The binder, an antibody Fv, covered a loop-rich surface on a pentapeptide repeat-containing protein from Actinomycetes. Acidic side chains, exposed backbone and a small hydrophobic patch lay there beside a short helix.

Target sequence: MSGSYFSEASAIQADFHGTDLFMADLSDADLRGAQFAQANLTGSDLTNALLADEDGTNAANFRGAVADATTKWPTDFDPAQAGVEDVTDSASEMANSTDE

Starting Fv: VH: EVQLVQSGAEVKKPGESLKISCKGSGYNFENFFIGWVRQMPGKGLEWMGIIDPYDSDTRYSPSFQGQVTISADKSISTAYLQWSSLKASDTAMYYCARASVFSKYNTFWIWGQGTMVTVSS VL: DIQMTQSPSTLSASVGDRVTITCRASQSINSYLAWYQQRPGKAPKLLIYKASTLRSGVPSRFSGSGSGTEFTLTISSLQPDDFATYYCQHYDYKTRRITFGQGTKVEIK

Structure prediction before any mutation:
């Protein structure tokens, strides 16, 4: 699923558990109820995606998903609060530390 | 259909312990924060703290840090507010309320009916 | 911590009046402000979130405006059910801390 194109798609309750969504385009998609546990969202684009109903019901589940600084999120979404693991610093630290 | 149902009114004496409950139904309990709000008689709303029932991560208002314990048991969809030693000044209405786990503008969409706690000798 | 100050603390109004309540934050909170209504003996109810977004099912006579440090709740034509206390609320997502304003009581007269 890496680099997959889902822009404007209806993916309500879709099971992305453990899915590699690296650099996937999920922009403007309806993702209410979608499951992203253990999914790789690094580099993916979730701009303007619909993640829940107005009151937070039917929310997408991001607990245990991974993302980095290049992942794009909808306005007013907080990935850390949602349980997304940000691997930016770990990846950056490993890249920097491989030099002598 | 989504509800928060709180335990019944309490009449207690100073120095007694108390644990009141807030049971969520009609939704996946661990997917939402639960906040506790105090309202002293004739006074405004005071936020006491908030818990994420998924991992029990709990944040307290500075005014209530060390004064109460907030906890949750997600296996029975219940949050708790607890005192080890009640004071007369703890006489108040206590509300639980539900908020989302991922919104930067988190608000309390669903409120419990309140639990009146009266502490007097 | 961010302080939320409401004004006025109490106001008297008649059915049909236009009512305006102000909430001031001690520092910029962007648009992360909500308004609640509490009738006597009842739990609070959410009216407005994100400063100006009306919760579904709330009557259109309620509106919110503002950003940064100053916010208003307006009731365009006060109804009998609107005699209540109103609270603003800010949520700081970085700390998960919540602050309520002290409340504004809208009384009949």
């Amino acid at each position: 699923m890496s680099g997959s194109y889902f822009s404007e798609a209806s993916a309500i309750q879709a099971d992305f558990h453990g899915t590699d969504l690296f650099m996937a385009d999920l922009s403007d998609a309806d993702l209410r109820g979608a499951q992203f546990a253990q999914a790789n969202l690094t580099g993916s684009d979730l701009t303007n995606a619909l993640l829940a109903d107005e009151d937070g019901t039917n929310a997408a589940n991001f607990r245990g998903a991974v993302a980095d600084a290049t992942t794009k999120w909808p306005t007013d979404f907080d990935p850390a609060q949602a349980g997304v693991e940000d691997v930016t610093d770990s990846a950056s630290e490993m890249a920097n530390s491989t030099d002598e | 259909e989504v509800q928060l149902v709180q335990s019944g009114a309490e009449v207690k004496k100073p120095g007694e312990s108390l644990k009141i409950s807030c049971k969520g139904s009609g939704y996946n309990f661990e997917n939402f924060f639960i906040g506790w709000v105090r309202q002293m008689p004739g006074k405004g709303l005071e936020w006491m703290g908030i818990i994420d029932p998924y991992d029990s991560d709990t944040r307290y208002s500075p005014s209530f840090q060390g004064q109460v314990t907030i906890s949750a048991d997600k296996s029975i969809s219940t949050a708790y507010l607890q005192w080890s030693s009640l004071k007369a000044s703890d006489t108040a209405m206590y509300y639980c309320a539900r908020a989302s786990v991922f919104s930067k503008y988190n608000t309390f969409w669903i409120w419990g009916q309140g639990t009146m706690v009266t502490v007097s000798s | 911590d961010i302080q939320m100050t409401q004004s006025p603390s109490t106001l008297s109004a008649s059915v049909g009046d236009r009512v305006t309540i102000t909430c001031r934050a001690s520092q910029s909170i962007n648009s992360y402000l909500a308004w609640y209504q509490q009738r006597p003996g009842k739990a609070p109810k959410l009216l407005i979130y994100k400063a100006s977004t009306l919760r579904s099912g709330v009557p259109s006579r309620f509106s919110g405006s503002g950003s940064g440090t100053e916010f208003t709740l307006t009731i365009s034509s006060l109804q009998p059910d609107d005699f209540a206390t109103y609270y603003c609320q800010h949520y700081d997502y970085k700390t998960r801390r919540i602050t309520f304003g002290q409340g504004t009581k809208v009384e009949i007269k």

Numbering runs sequentially along each chain. Binder residues are marked VH or VL, and unmarked residues belong to the target. All structures and outcomes were computed, and none was confirmed by experiment. Each candidate was built on and compared with the baseline, the best design up to that point.

The first candidate was VH S103F+W109F, in CDR-H3. The serine's backbone had hydrogen-bonded to Q81, and the tryptophan had rested against E54 and D55. Predicted affinity came out ahead, making this the baseline. The new residues kept those contacts, while VH F102 gained A60 and F62. The loop may have seated better, though neither swap was tested alone.

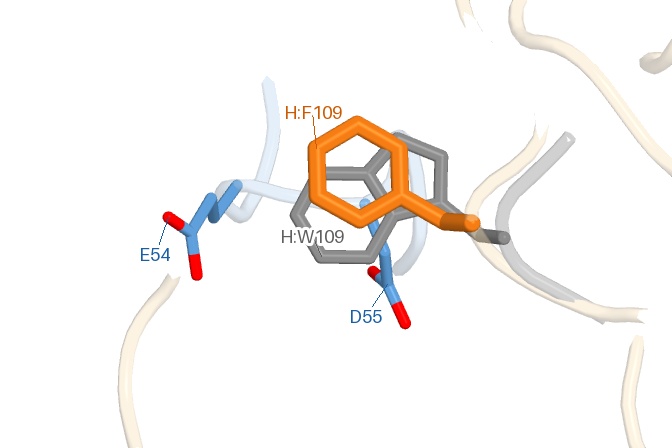
VH W109F beside E54 and D55, with the old side chain gray, the new one orange and target residues blue. In every panel, a dashed line is a polar contact in that particular model; a bond that most other predictions lack is treated as absent in the text.

VH F32Y changed a CDR-H1 ring that lay against G56 and T57. It gave a predicted affinity gain and was carried forward. The tyrosine kept that packing and hydrogen-bonded to the backbone of G56, N58 and A59. Its added hydroxyl probably satisfied exposed polar groups that phenylalanine could not.

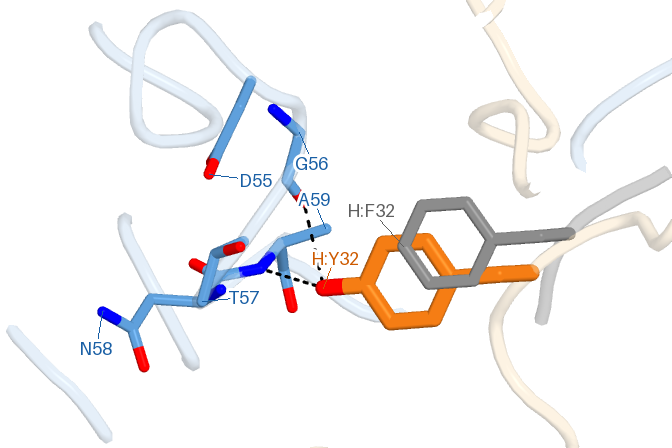
VH F32Y with target residues D55 through A59.

VH R98Q replaced a CDR-H3 arginine that hydrogen-bonded to T57 and the D55 backbone. The swap impaired modelled binding. Glutamine only grazed D55, and VH Y32 lost its bonds to N58 and A59. Arginine's reach and positive charge likely suited this acidic loop.

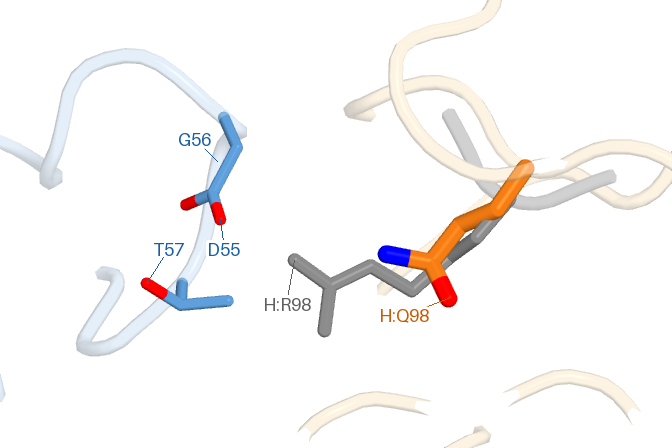
VH R98Q with D55, G56 and T57.

VH N28D+F102L changed a CDR-H1 asparagine with no stable contact and the CDR-H3 ring nestled among L51, A59, F77 and A82. So edited, the binder was expected to bind more strongly, and it became the baseline. Leucine traded A82 for F62, the aspartate brushed N61, and VH N31 gained packing on N61 and hydrogen bonds to the A59 and A60 backbone. A smaller hydrophobe may have let CDR-H1 settle closer, but the credit could not be divided.

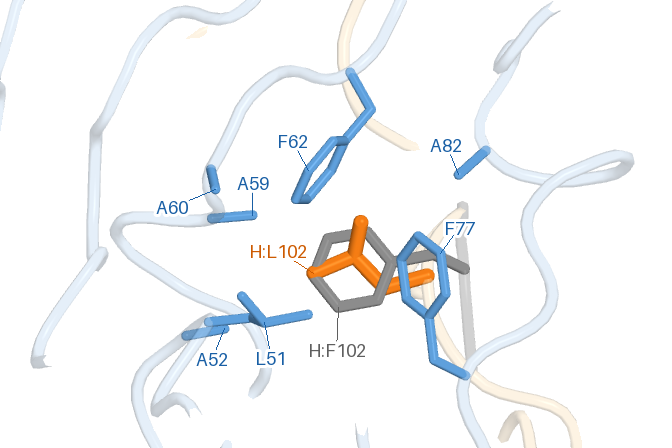
VH F102L among L51, A59, F62, F77 and neighboring residues.

VH L102V shortened the leucine that touched L51, A59, F62 and F77 and shared a backbone bond with D78. Its predicted affinity came out about even, so the baseline stayed. Valine lost the D78 bond but reached the same hydrophobic partners, suggesting that the patch accepted either aliphatic shape.

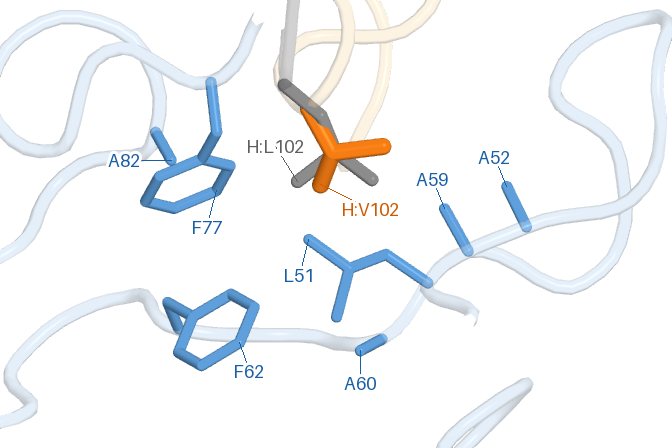
VH L102V among L51, A59, F62, F77 and neighboring residues.

VH F33T removed a CDR-H1 ring that leaned on Q81. The result was a predicted affinity loss. Threonine made no lasting contact, and VH N31 let go of A59, A60 and N61. The ring probably both covered Q81 and braced its own loop.

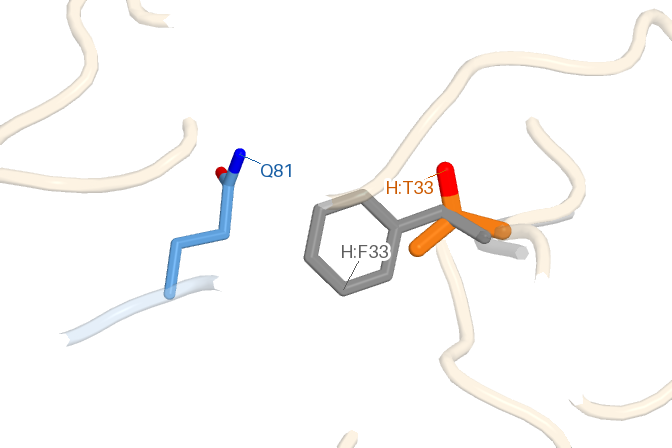
VH F33T beside Q81.

VH F103E + VL Y49F altered a CDR-H3 residue bonded to Q81 through its backbone and a framework tyrosine hydrogen-bonded to E54. The pair left modelled binding about where it was. The Q81 bond survived, as backbone bonds can, and VL F49 still packed on E54. The missing hydroxyl was apparently dispensable.

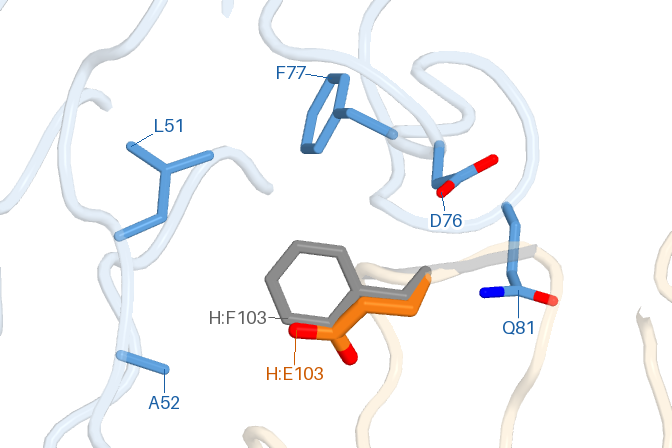
VH F103E with L51, A52, D76, F77 and Q81.

VH L102F+F109V changed the leucine in the hydrophobic patch and the ring against E54 and D55. This candidate was expected to bind less strongly. VH F102 touched A52 and A82 but missed F62, while the valine reached only D55. Either poorer fit in the patch or lost cover over E54 could have been responsible.

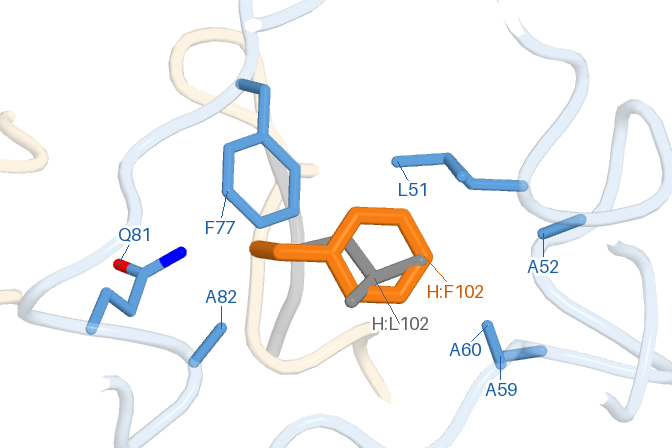
VH L102F among L51, A52, A59, F77, A82 and neighboring residues.

VH E30D shortened a CDR-H1 residue whose backbone bonded to R63. Computed affinity came out level with the baseline. The bond remained, so side-chain length seemed to matter little.

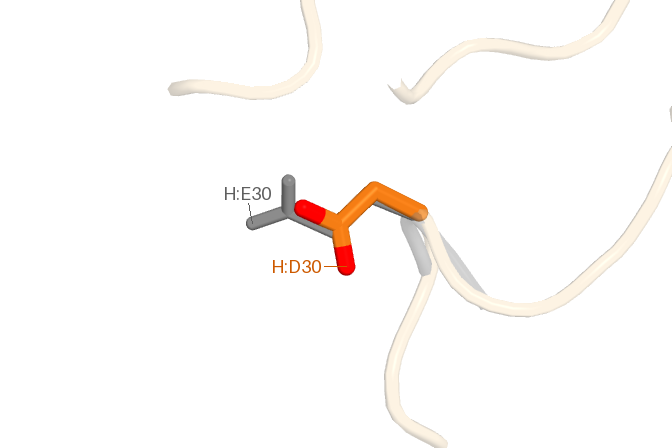
VH E30D, with no target residue close enough to draw.

VH S100N + VL Y32H changed a CDR-H3 serine that grazed Q81 and a CDR-L1 tyrosine hydrogen-bonded to D76. The prediction was rough parity. Asparagine only skimmed G56 and Q81, and histidine lost D76. That bond may have contributed little, or new packing of VH F103 on D76 compensated.

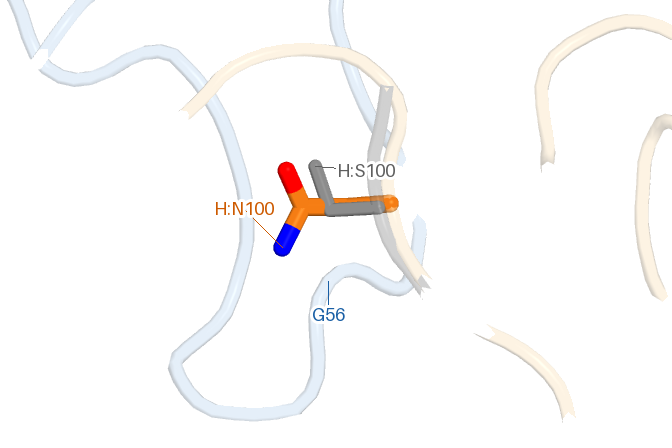
VH S100N near G56.

VH N106V + VL R55K involved CDR-H3 and CDR-L2 residues that lightly brushed Q81 and E54, respectively. These swaps hardly moved predicted binding. Both replacements stayed just as marginal, consistent with positions at the rim of the interface.

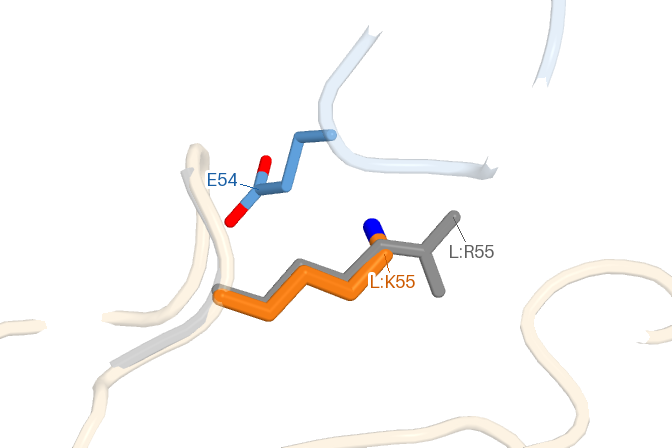
VL R55K near E54.

VL Y91P replaced a CDR-L3 tyrosine that packed on and hydrogen-bonded to Q81. The variant was expected to bind about as strongly. Proline had no steady contact, but VH N106 bonded to Q81 and VL K50 formed a salt bridge with D76, possibly making up the difference.

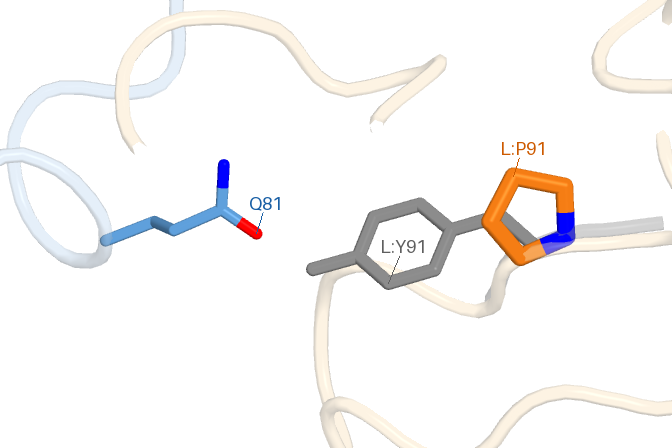
VL Y91P near Q81.

VH Y32F+V101P changed the tyrosine bonded to G56, N58 and A59 and a CDR-H3 valine whose backbone bonded to Q81 and A82. Predicted affinity fell behind. The tyrosine's bonds vanished, VH N31 released A59 through N61, and proline, which has no backbone NH, lost the A82 bond. The earlier single swap at VH 32 implicated the hydroxyl, though proline may have added to the cost.

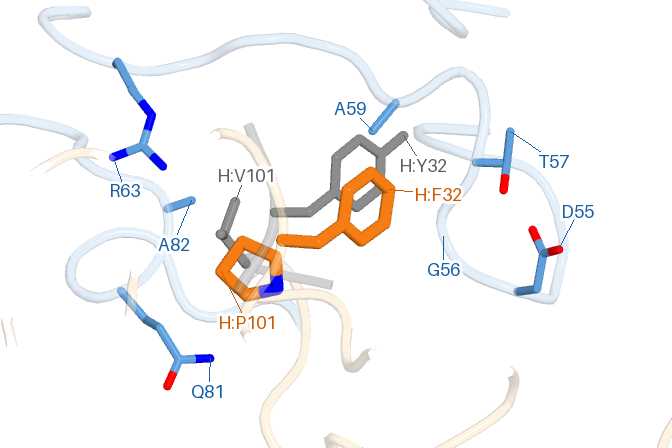
VH Y32F+V101P with G56, A59, Q81, A82 and neighboring residues.

VH E30S + VL R55H changed the residue backbone-bonded to R63 and the arginine grazing E54. Modelled affinity was essentially unchanged. Serine kept the R63 bond, which evidently needed no acidic side chain, and histidine added a hydrogen bond to E54 without apparent benefit.

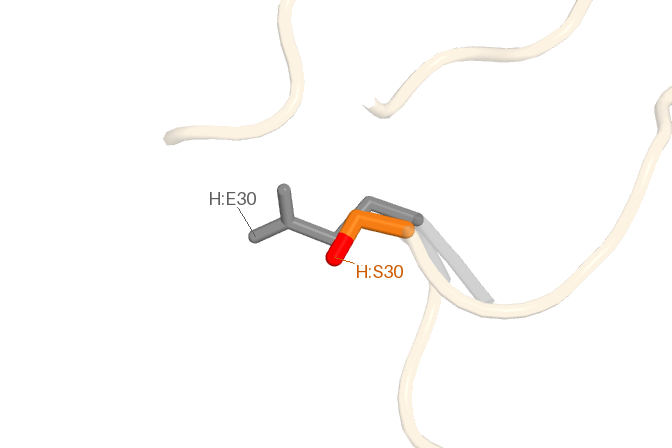
VH E30S, with no target residue close enough to draw.

VH L102H+F103K replaced the leucine in the hydrophobic patch and its neighbor, backbone-bonded to Q81. The pair severely impaired predicted binding. Histidine bonded to the A60 backbone but lost L51 and F62, while lysine kept the Q81 bond. A polar ring in a greasy site was the likelier cause, although lysine was not tested alone.

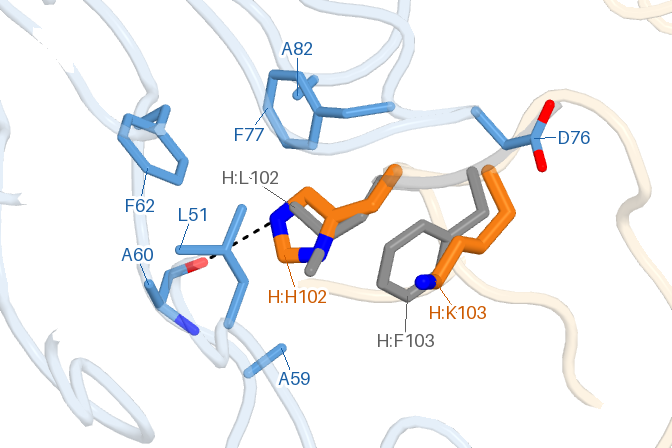
VH L102H+F103K with L51, A60, F62, F77 and neighboring residues.

VH Y32P + VL Y91H replaced the tyrosines that held the G56 to A59 backbone and Q81, respectively. The binder was now expected to bind more weakly. Proline made no stable contact, and histidine scarcely reached Q81. Since VL Y91 had already proved replaceable in the model, suspicion fell mainly on VH 32.

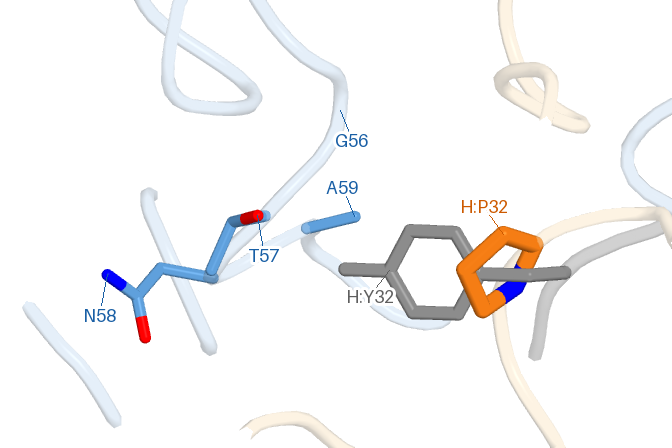
VH Y32P with G56, T57, N58 and A59.

VH L102R + VL Y91R changed the leucine against L51, A59, F62 and F77 and the tyrosine on Q81. Computed affinity came out far behind. VL R91 still bonded to Q81, but VH R102 lost L51 and F62, and VH N31 left A59 through N61. Placing a charge in the hydrophobic patch probably did most of the damage.

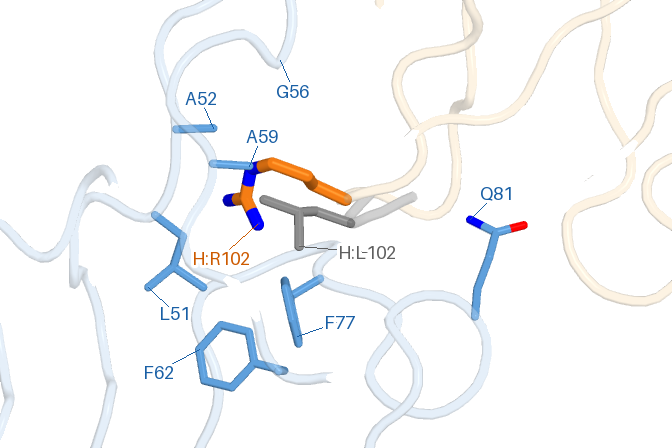
VH L102R among L51, A59, F62, F77 and neighboring residues.

VH Y32L+V101H changed the tyrosine on the G56 to A59 backbone and the valine beside Q81 and A82. It brought a predicted loss of affinity. Leucine retained only packing on G56, histidine lost the A82 backbone bond, and VH N31 again disengaged. The result fitted a need for tyrosine's hydroxyl without isolating it.

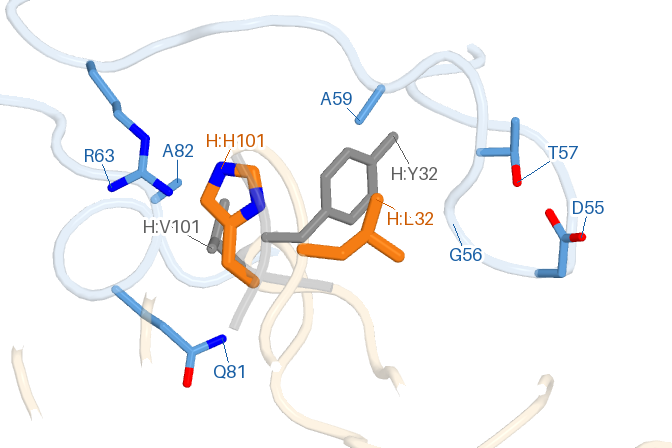
VH Y32L+V101H with G56, A59, Q81, A82 and neighboring residues.

The best design overall was VH N28D+F32Y+F102L+S103F+W109F, with VL unchanged. Its interface was modelled with confidence, and its predicted binding was far better than that of the starting Fv.

Final Fv: VH: EVQLVQSGAEVKKPGESLKISCKGSGYDFENYFIGWVRQMPGKGLEWMGIIDPYDSDTRYSPSFQGQVTISADKSISTAYLQWSSLKASDTAMYYCARASVLFKYNTFFIWGQGTMVTVSS VL: DIQMTQSPSTLSASVGDRVTITCRASQSINSYLAWYQQRPGKAPKLLIYKASTLRSGVPSRFSGSGSGTEFTLTISSLQPDDFATYYCQHYDYKTRRITFGQGTKVEIK

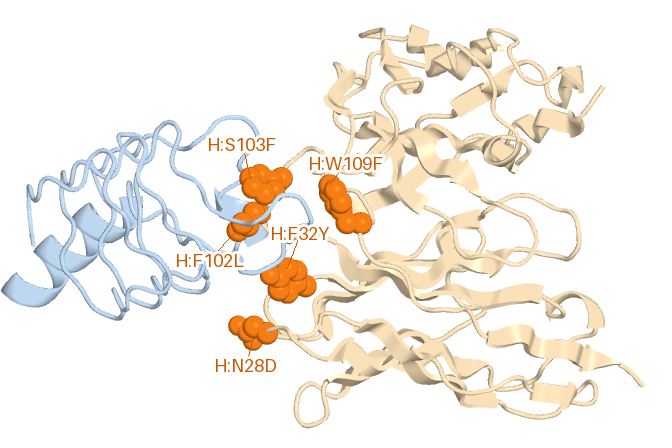
The final complex, with the target pale blue, the binder pale orange and side chains that differ from the start as orange spheres.

The predictions favored an interface carried by CDR-H1 and CDR-H3. The patch formed by L51, A59, F62 and F77 suited a compact hydrophobe at VH 102, either leucine or valine. The loop from D55 to A59 called for hydrogen-bonding partners, namely tyrosine at VH 32 and arginine at VH 98. A phenylalanine at VH 33 was favored against Q81. On weaker evidence from paired swaps, so were valine at VH 101 and an aromatic ring at VH 109.

The modelled interface tolerated the swaps tried at VH 30, 100 and 106 and VL 32, 49 and 55, as well as glutamate at VH 103 and proline at VL 91. The predictions argued against removing the VH Y32 hydroxyl, shortening VH R98 or VH F33 and, above all, putting a polar or charged side chain at VH 102.